# Shaping a minibinder against DevR (DosR)

The binder covers a surface of the transcriptional regulatory protein DevR (DosR) from Atribacteria where helices expose aromatic and aliphatic side chains, and neighbouring loops mix charged groups with hydrophobic ones. All structures and binding changes here come from a computer model judging predicted interfaces, not from measurement.

Target sequence: MVSTTNKTIKVFLVDDNRFFLEGLAYIIATNQQLQVVGTANNGKEALKKIGEANPNVVVTDLVLPDINGIRLAKEILNKKNDVRVIVLSIYKDPEFIKAAKKVGVFAYLYKDESVDQLNRTIIEAYRSLSIQPTKKV

Starting minibinder, 92 residues: NKILRQFKDQRSMFLWLFSEFFGGDEDAEEFRELFDKVEEKIEEKEDDDDDDDDEEIKEAIEKYSDKAEKVIDKASGSDNGEAKDFLKRALQ

Predicted complex (target, then binder):
């Protein structure tokens, strides 16, 4: 059945690996609910483009060439109340997860997990905007 | 190690695209074994700039890339030309 839901959820992607970023954008675009509204290869570029693109959900790598993704998330969340940030990383160190939670990252996901989990988490993050649009922990 | 991080990213996306669009678990397992061997060689290189070690990693990558390209060409999901193009670019 063709979905009647338009590309409602605006997703911004940040990763310094161009191949991974391009593939991720391709996979996300196959979901009828999701729209990739921008991409960036570093934190400085991401902050600039996010201001114009106004995404609902930002998915960022932990390691970027200029700043780490948790620091990027903090800067995004300090500037905007209507966005959620998800970290997607190869690193499973508990200290990164704890730091992400302190900053208010919605979820910390791993690149070796399923695409379904990433898609569900993006949708959950979007839905949380209508429940707690300004909550910070 | 930047090379290892980039390789793990390539591996993850390759497996995601292959599983999503081509579906052959036996073929995917062969790729996992190839990627595991390359990853192990990269991890074993922890010392200085040993030119011999760098060439061994490059040769291992090329060997597994050649094998992966043959498997991609044989994959039954031939209707997914765009995904096939992404997979082949991952091997370059």
């Amino acid at each position: 059945m063709v979905s009647t839901t338009n590309k409602t959820i605006k997703v911004f992607l940040v990763d310094d690996n161009r191949f991974f970023l391009e593939g991720l954008a391709y996979i996300i675009a196959t979901n009828q609910q999701l729209q990739v509204v921008g991409t960036a290869n570093n934190g400085k570029e991401a902050l600039k483009k996010i201001g114009e693109a106004n995404p609902n959900v930002v998915v960022t790598d932990l390691v970027l060439p200029d700043i780490n993704g948790i620091r990027l998330a903090k800067e995004i969340l300090n500037k905007k109340n209507d966005v959620r940030v998800i970290v997607l990383s190869i690193y499973k160190d508990p200290e990164f997860i704890k730091a992400a939670k302190k900053v208010g990252v919605f979820a910390y996901l791993y690149k070796d997990e399923s695409v379904d989990q990433l898609n569900r988490t993006i949708i959950e993050a979007y839905r949380s905007l209508s429940i707690q649009p300004t909550k910070k922990v | 190690n930047k090379i290892l991080r980039q390789f793990k990213d390539q591996r993850s996306m390759f497996l995601w695209l292959f599983s999503e669009f081509f579906g052959g678990d036996e073929d995917a397992e062969e790729f996992r074994e190839l990627f595991d061997k390359v990853e192990e060689k990269i991890e074993e290189k922890e010392d200085d700039d040993d030119d011999d070690d760098d060439e061994e990693i490059k040769e291992a990558i090329e060997k597994y890339s050649d094998k992966a390209e043959k498997v991609i060409d044989k994959a039954s999901g031939s209707d997914n030309g765009e995904a096939k193009d992404f997979l082949k670019r991952a091997l370059q």

Binder helix 1 runs across the target's Phe19, Phe20, Leu24 and Ile27 and reaches its loops around Asp16, Ile90 and Lys111. Binder helix 4 meets the target's Phe19, Glu22 and Tyr26. Each candidate carries mutations in the binder and is compared with its parent, the best design so far.

## 1. Phe21 to Met, Phe86 to His

Both rings rest against the target's Tyr26, with Phe21 also touching Thr30 and Phe86 touching Glu22. The candidate ranks about level with the parent, which is kept. No reliable pose emerges, so we cannot say how the replacements sit.

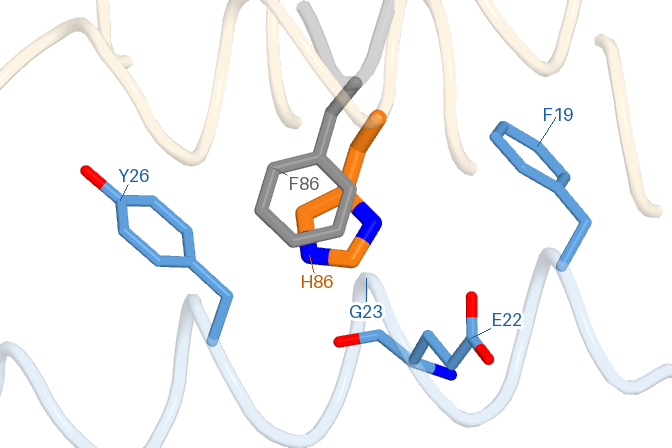
Phe86 to His near the target's Phe19, Glu22 and Tyr26, with the old side chain gray, the new one orange and target residues blue. Only one of the repeated predictions is pictured each time, with dashes for its possible hydrogen bonds; the text goes by what most predictions agree on, which may be fewer bonds.

## 2. Lys8 to Phe, Leu17 to Ala

In helix 1, Lys8 lies against the target's Ile90, and Leu17 against its Tyr26 and Ile27. This pair ranks worse and is dropped. The pose is uncertain; alanine may be too small to cover Ile27, but the new phenylalanine could equally be responsible.

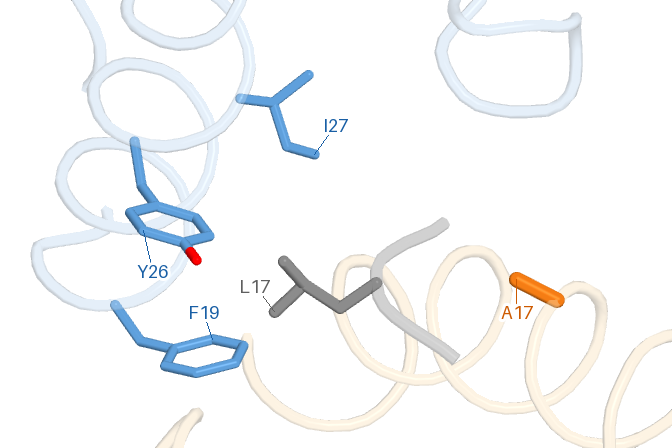
Leu17 to Ala, overlaid on the parent's pose, beside the target's Tyr26 and Ile27.

## 3. Gln10 to Asn, Glu82 to Ala

Gln10 leans on the target's Phe19, and Glu82, in helix 4, on its Tyr26. Shortening both leaves the prediction essentially unchanged, and the parent stays. Without a dependable pose, this only hints that neither original side chain is essential.

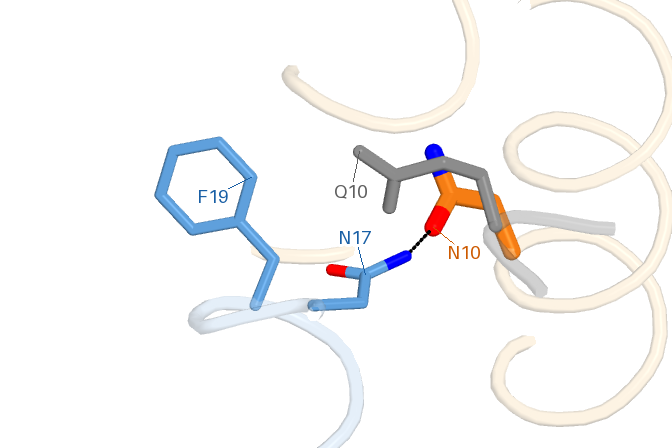
Gln10 to Asn near the target's Asn17 and Phe19.

## 4. Met13 to Ile, Phe14 to Ser, Glu82 to Arg, Ala90 to Gly

Met13 sits among the target's Phe19, Phe20, Gly23, Leu24 and Ile27, while Phe14 has no lasting target contact. Glu82 touches the target's Tyr26, and Ala90 its Phe19. The candidate comes out ahead in the prediction and becomes the parent.

Ile13 keeps methionine's partners except Ile27, Ser14 makes no steady contact, Arg82 still meets Tyr26, and Gly90 only grazes Phe19. The binder's Phe86 trades Tyr26 for Phe19, and its Trp16 loses Phe20. Repacking around the target's Phe19 may help, but no single mutation can be credited.

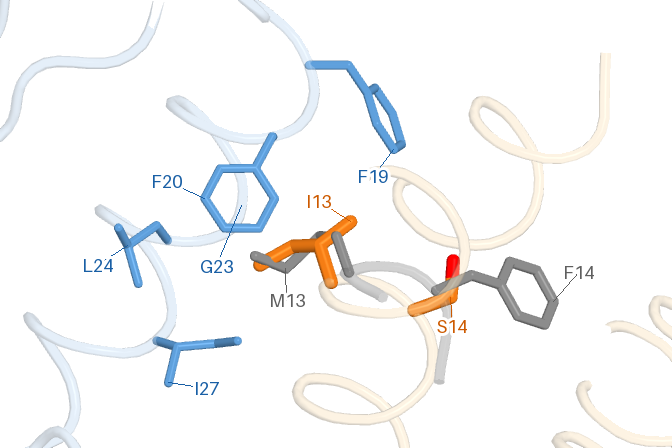
Met13 to Ile and Phe14 to Ser, with the target's Phe19, Phe20, Gly23, Leu24 and Ile27.

## 5. Trp16 to Ala, Asp25 to Val

Trp16 contacts the target's Leu24, Leu88, Lys111, Val115 and Leu118, among others, and hydrogen bonds to the backbone of Glu113. Asp25, in helix 2, has no steady partner on the target. The candidate ranks far worse and is discarded. With no trustworthy pose, lost tryptophan contacts cannot be separated from an effect of valine on the binder's fold.

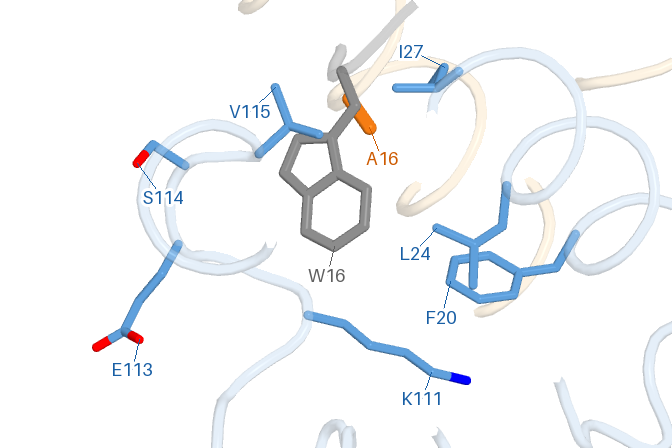
Trp16 to Ala, overlaid on the parent's pose, among the target's Leu24, Lys111, Glu113 and Val115.

## 6. Ser19 to Glu

Ser19 belongs to helix 1 but makes no stable contact with the target. The candidate scores about the same as the parent and is not adopted. Glutamate finds no partner either, which probably explains why the added charge matters so little.

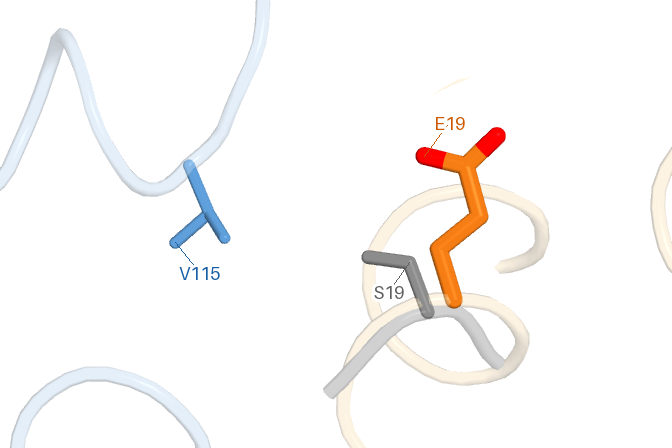
Ser19 to Glu, shown with the target's Val115.

## 7. Arg5 to Met, Glu20 to Leu

Arg5 forms a salt bridge with the target's Asp16 and lies against Val63, Ile90 and Tyr91. The binder's Glu20 sits near the target's like-charged Asp116. The ranking hardly moves, so the parent stands.

Met5 retains only Ile90, while Leu20 and the binder's Ile13 both pick up the target's Ile27. Relieved repulsion and new hydrophobic contact may offset the lost salt bridge.

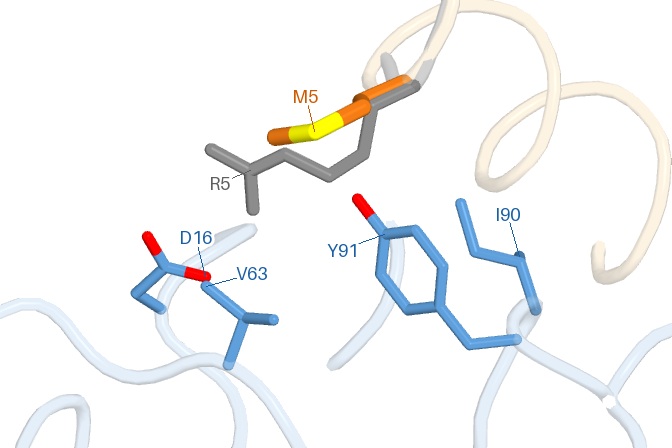
Arg5 to Met beside the target's Asp16, Val63, Ile90 and Tyr91.

## 8. Arg11 to Phe, Trp16 to Phe

Arg11 just brushes the target's Asp112, while Trp16 nestles between its Leu24 and the stretch from Lys111 to Leu118. This candidate is expected to be a much weaker binder and is rejected. Phenylalanine cannot donate tryptophan's hydrogen bond, but with a second mutation and no firm pose, the cause remains open.

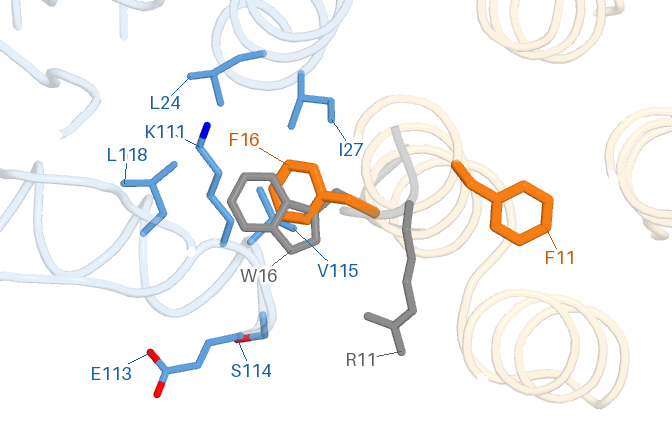
Trp16 to Phe and Arg11 to Phe, overlaid on the parent's pose, with the target's Leu24, Lys111, Glu113 and Val115.

## 9. Asp9 to Ser, Lys45 to Val

Asp9 makes a salt bridge with the target's Lys111, hydrogen bonds to Asn17 and touches Phe20, but also lies near the acidic Asp15 and Asp61. Lys45, in helix 2, has no steady target contact. The pair is expected to help, and both mutations are carried forward.

Ser9 still touches Phe20 and hydrogen bonds to Lys111, and the binder's Gln6 now bonds to Asn17. Val45 gains no partner. A neutral hydroxyl plausibly serves the lysine without repelling the aspartates, although it is not tested alone.

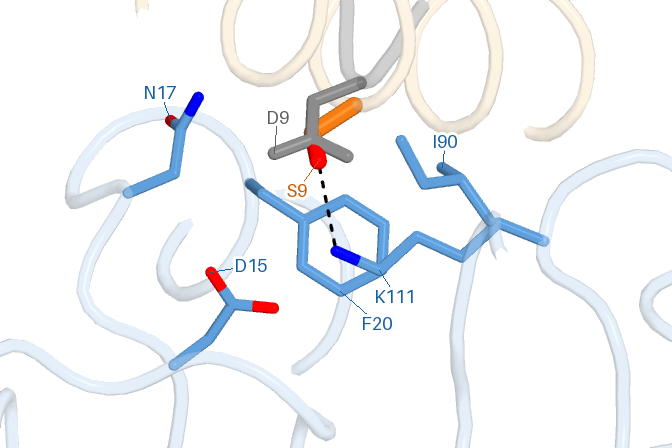
Asp9 to Ser among the target's Asp15, Asn17, Phe20 and Lys111.

## 10. Ala68 to Arg, Ala83 to Pro

Ala68, in helix 3, has no regular contact with the target; Ala83, in helix 4, rests on its Tyr26. The candidate falls far behind in the prediction and is set aside. Its pose is unresolved. Proline lacks the backbone hydrogen that a helix needs and may distort helix 4, though arginine could contribute.

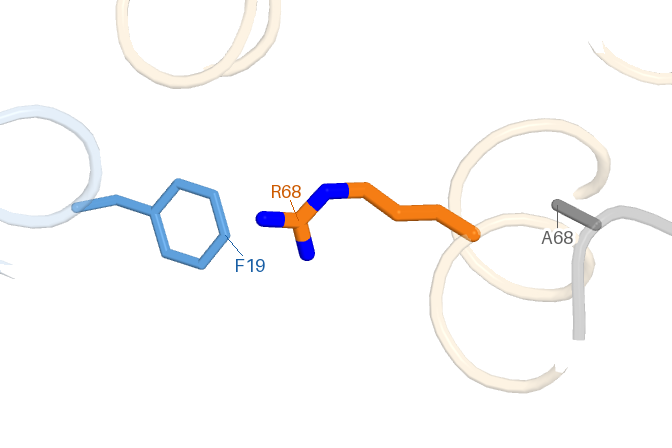
Ala68 to Arg, overlaid on the parent's pose, with the target's Phe19.

## 11. Gln10 to Met, Phe21 to Ile

Gln10 contacts the target's Phe19, and Phe21 spans its Tyr26 and Thr30. The candidate scores below the parent, which remains. Met10 keeps Phe19, but Ile21 loses Thr30 and scarcely reaches Tyr26. The shorter reach of isoleucine is the likelier cause.

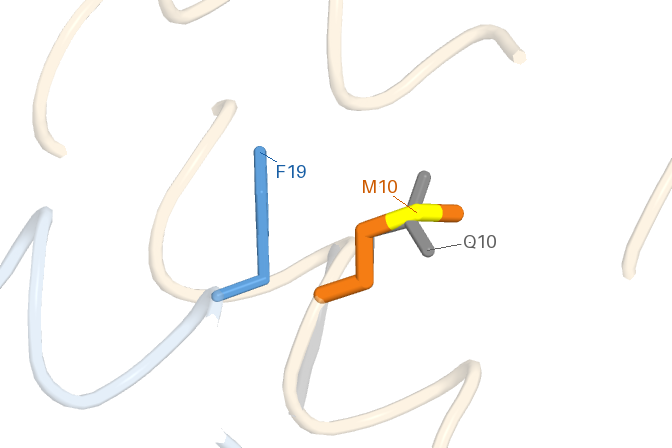
Gln10 to Met against the target's Phe19.

## 12. Trp16 to Ala

Trp16 still contacts the target's Leu24, Leu88, Val115 and Leu118 and bonds to the Glu113 backbone. Changed on its own, it gives a candidate that ranks better and takes over as parent.

Ala16 only skims the target's Ile27 and Val115, and the binder's Ser12 loses a hydrogen bond to the Lys111 backbone. These contacts do not explain the gain; perhaps the bulky ring is an awkward fit. Candidate 5's setback may therefore reflect Asp25 to Val, or its different parent, which still has Asp9 and Lys45.

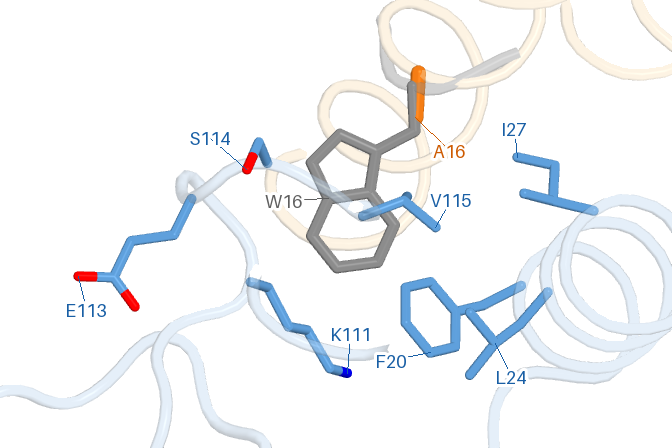
Trp16 to Ala among the target's Leu24, Ile27, Lys111 and Val115.

## 13. Leu17 to Val, Ala68 to Met

Leu17 touches the target's Tyr26 and Ile27, while Ala68 lies off the interface. The candidate is expected to be a stronger binder and is the new parent.

Val17 keeps only Ile27, and Met68 makes no steady target contact. The binder's Ala83 now packs against Tyr26 and hydrogen bonds to it through the backbone. Valine may make room for the tyrosine while still covering Ile27, or methionine may act within the binder's fold.

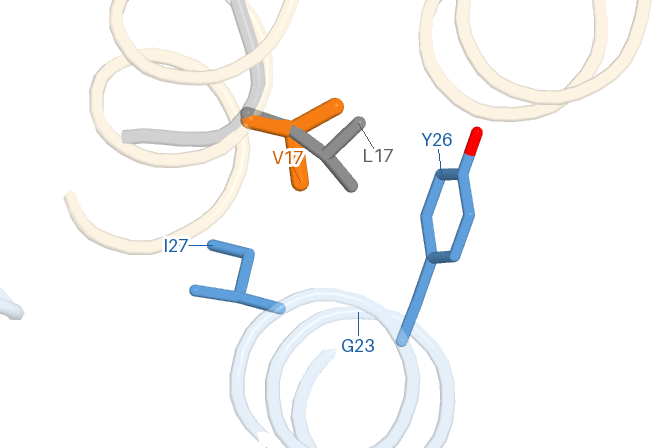
Leu17 to Val beside the target's Gly23, Tyr26 and Ile27.

## 14. Gln6 to His, Phe21 to Asp

Gln6 hydrogen bonds to the target's Asn17, and Phe21 covers its Tyr26 and Thr30. Together these mutations are expected to hurt, and neither is kept.

His6 bonds to the target's Asp16 and, through its backbone, to Asn17. Asp21 bonds to Tyr26 but loses Thr30. The binder's Val17 gains Tyr26, while Ala83 loses its hydrogen bond there. The new polar contacts may not repay replacing a hydrophobic ring with a charge.

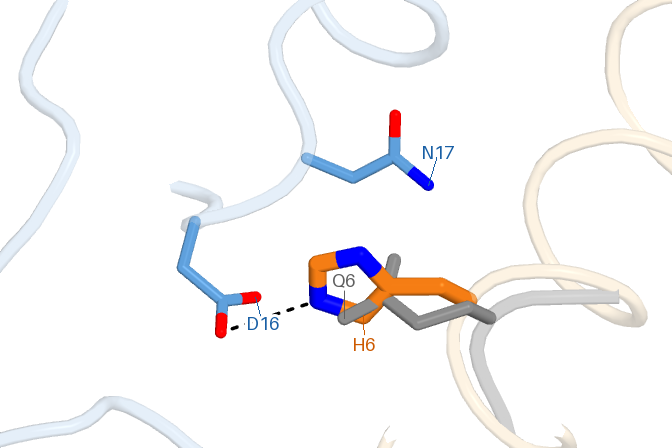
Gln6 to His beside the target's Asp16 and Asn17.

## 15. Ser9 to Glu, Gln10 to His, Ile13 to Arg, Ala16 to Val

Along helix 1, Ser9 bonds to the target's Lys111, Gln10 touches Phe19, Ile13 sits among Phe19, Phe20, Gly23 and Leu24, and Ala16 grazes Ile27 and Val115. The candidate scores far below the parent and goes no further.

No convincing pose is found. Arginine would put a charge into a hydrophobic patch, and glutamate would restore one near the target's aspartates; both are plausible causes, though neither is isolated.

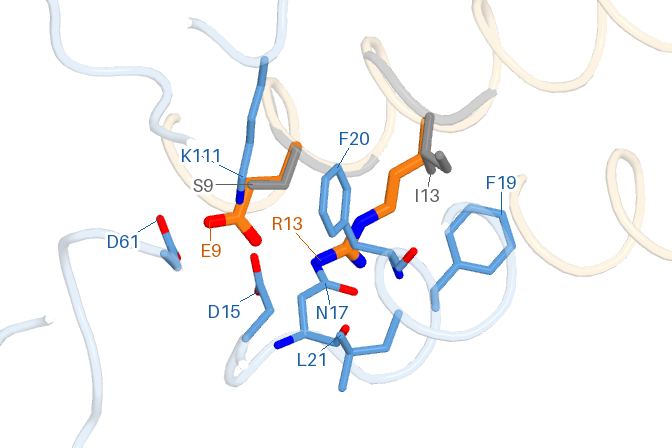
Ile13 to Arg and Ser9 to Glu, overlaid on the parent's pose, near the target's Asp15, Phe19, Phe20, Asp61 and Lys111.

## 16. Asn1 to Leu, Ala83 to Pro

Asn1, in the binder's terminal loop, has no steady target contact, whereas Ala83 packs against and hydrogen bonds to the target's Tyr26. The candidate ranks much worse, leaving the parent in place. The pose is again uncertain, but the proline shared with candidate 10 points to disruption of helix 4.

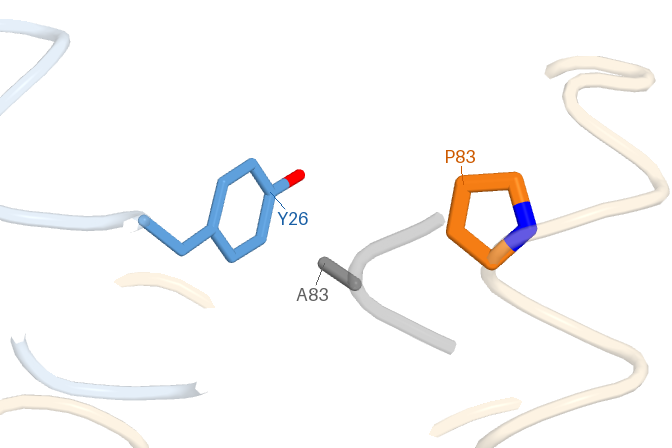
Ala83 to Pro, overlaid on the parent's pose, beside the target's Tyr26.

## What this target asks of a binder

The best design is candidate 13, which ranks far better than the start and has a confidently predicted interface. It carries Asp9 to Ser, Met13 to Ile, Phe14 to Ser, Trp16 to Ala, Leu17 to Val, Lys45 to Val, Ala68 to Met, Glu82 to Arg and Ala90 to Gly.

Final sequence: NKILRQFKSQRSISLAVFSEFFGGDEDAEEFRELFDKVEEKIEEVEDDDDDDDDEEIKEAIEKYSDKMEKVIDKASGSDNGRAKDFLKRGLQ

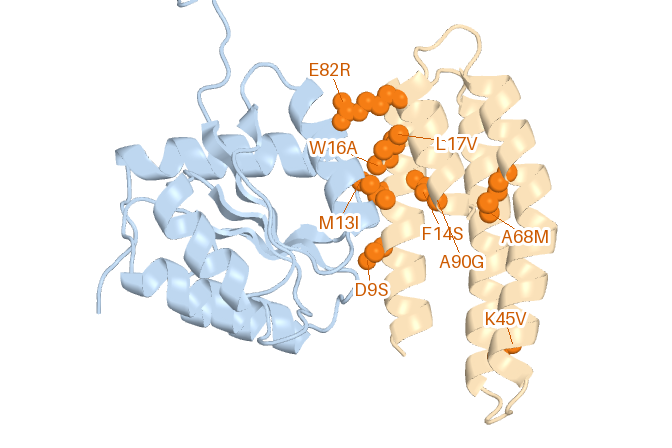
The final complex, with the target pale blue, the binder pale orange and side chains that differ from the start as orange spheres.

The predictions favor a hydrophobic stripe on binder helix 1: Ile13 against the target's Phe19, Phe20 and Leu24, Val17 against Ile27, and a large nonpolar residue such as Phe21 over Tyr26 and Thr30. Position 16 does better with alanine than tryptophan in the one direct comparison. On helix 4, Arg82 and the small Ala83 meet the target's Tyr26, while Phe86 covers its Phe19.

Around this core, the favored design matches polar groups to their neighbours. Neutral Ser9 serves the target's Lys111, Gln6 bonds to Asn17, and Arg5 and Arg89 pair with Asp16 and Glu22 respectively.

The predictions argue against proline at binder position 83, an acid at 9, a charge at 13, and isoleucine or aspartate at 21, although each warning rests on mutations made in combination.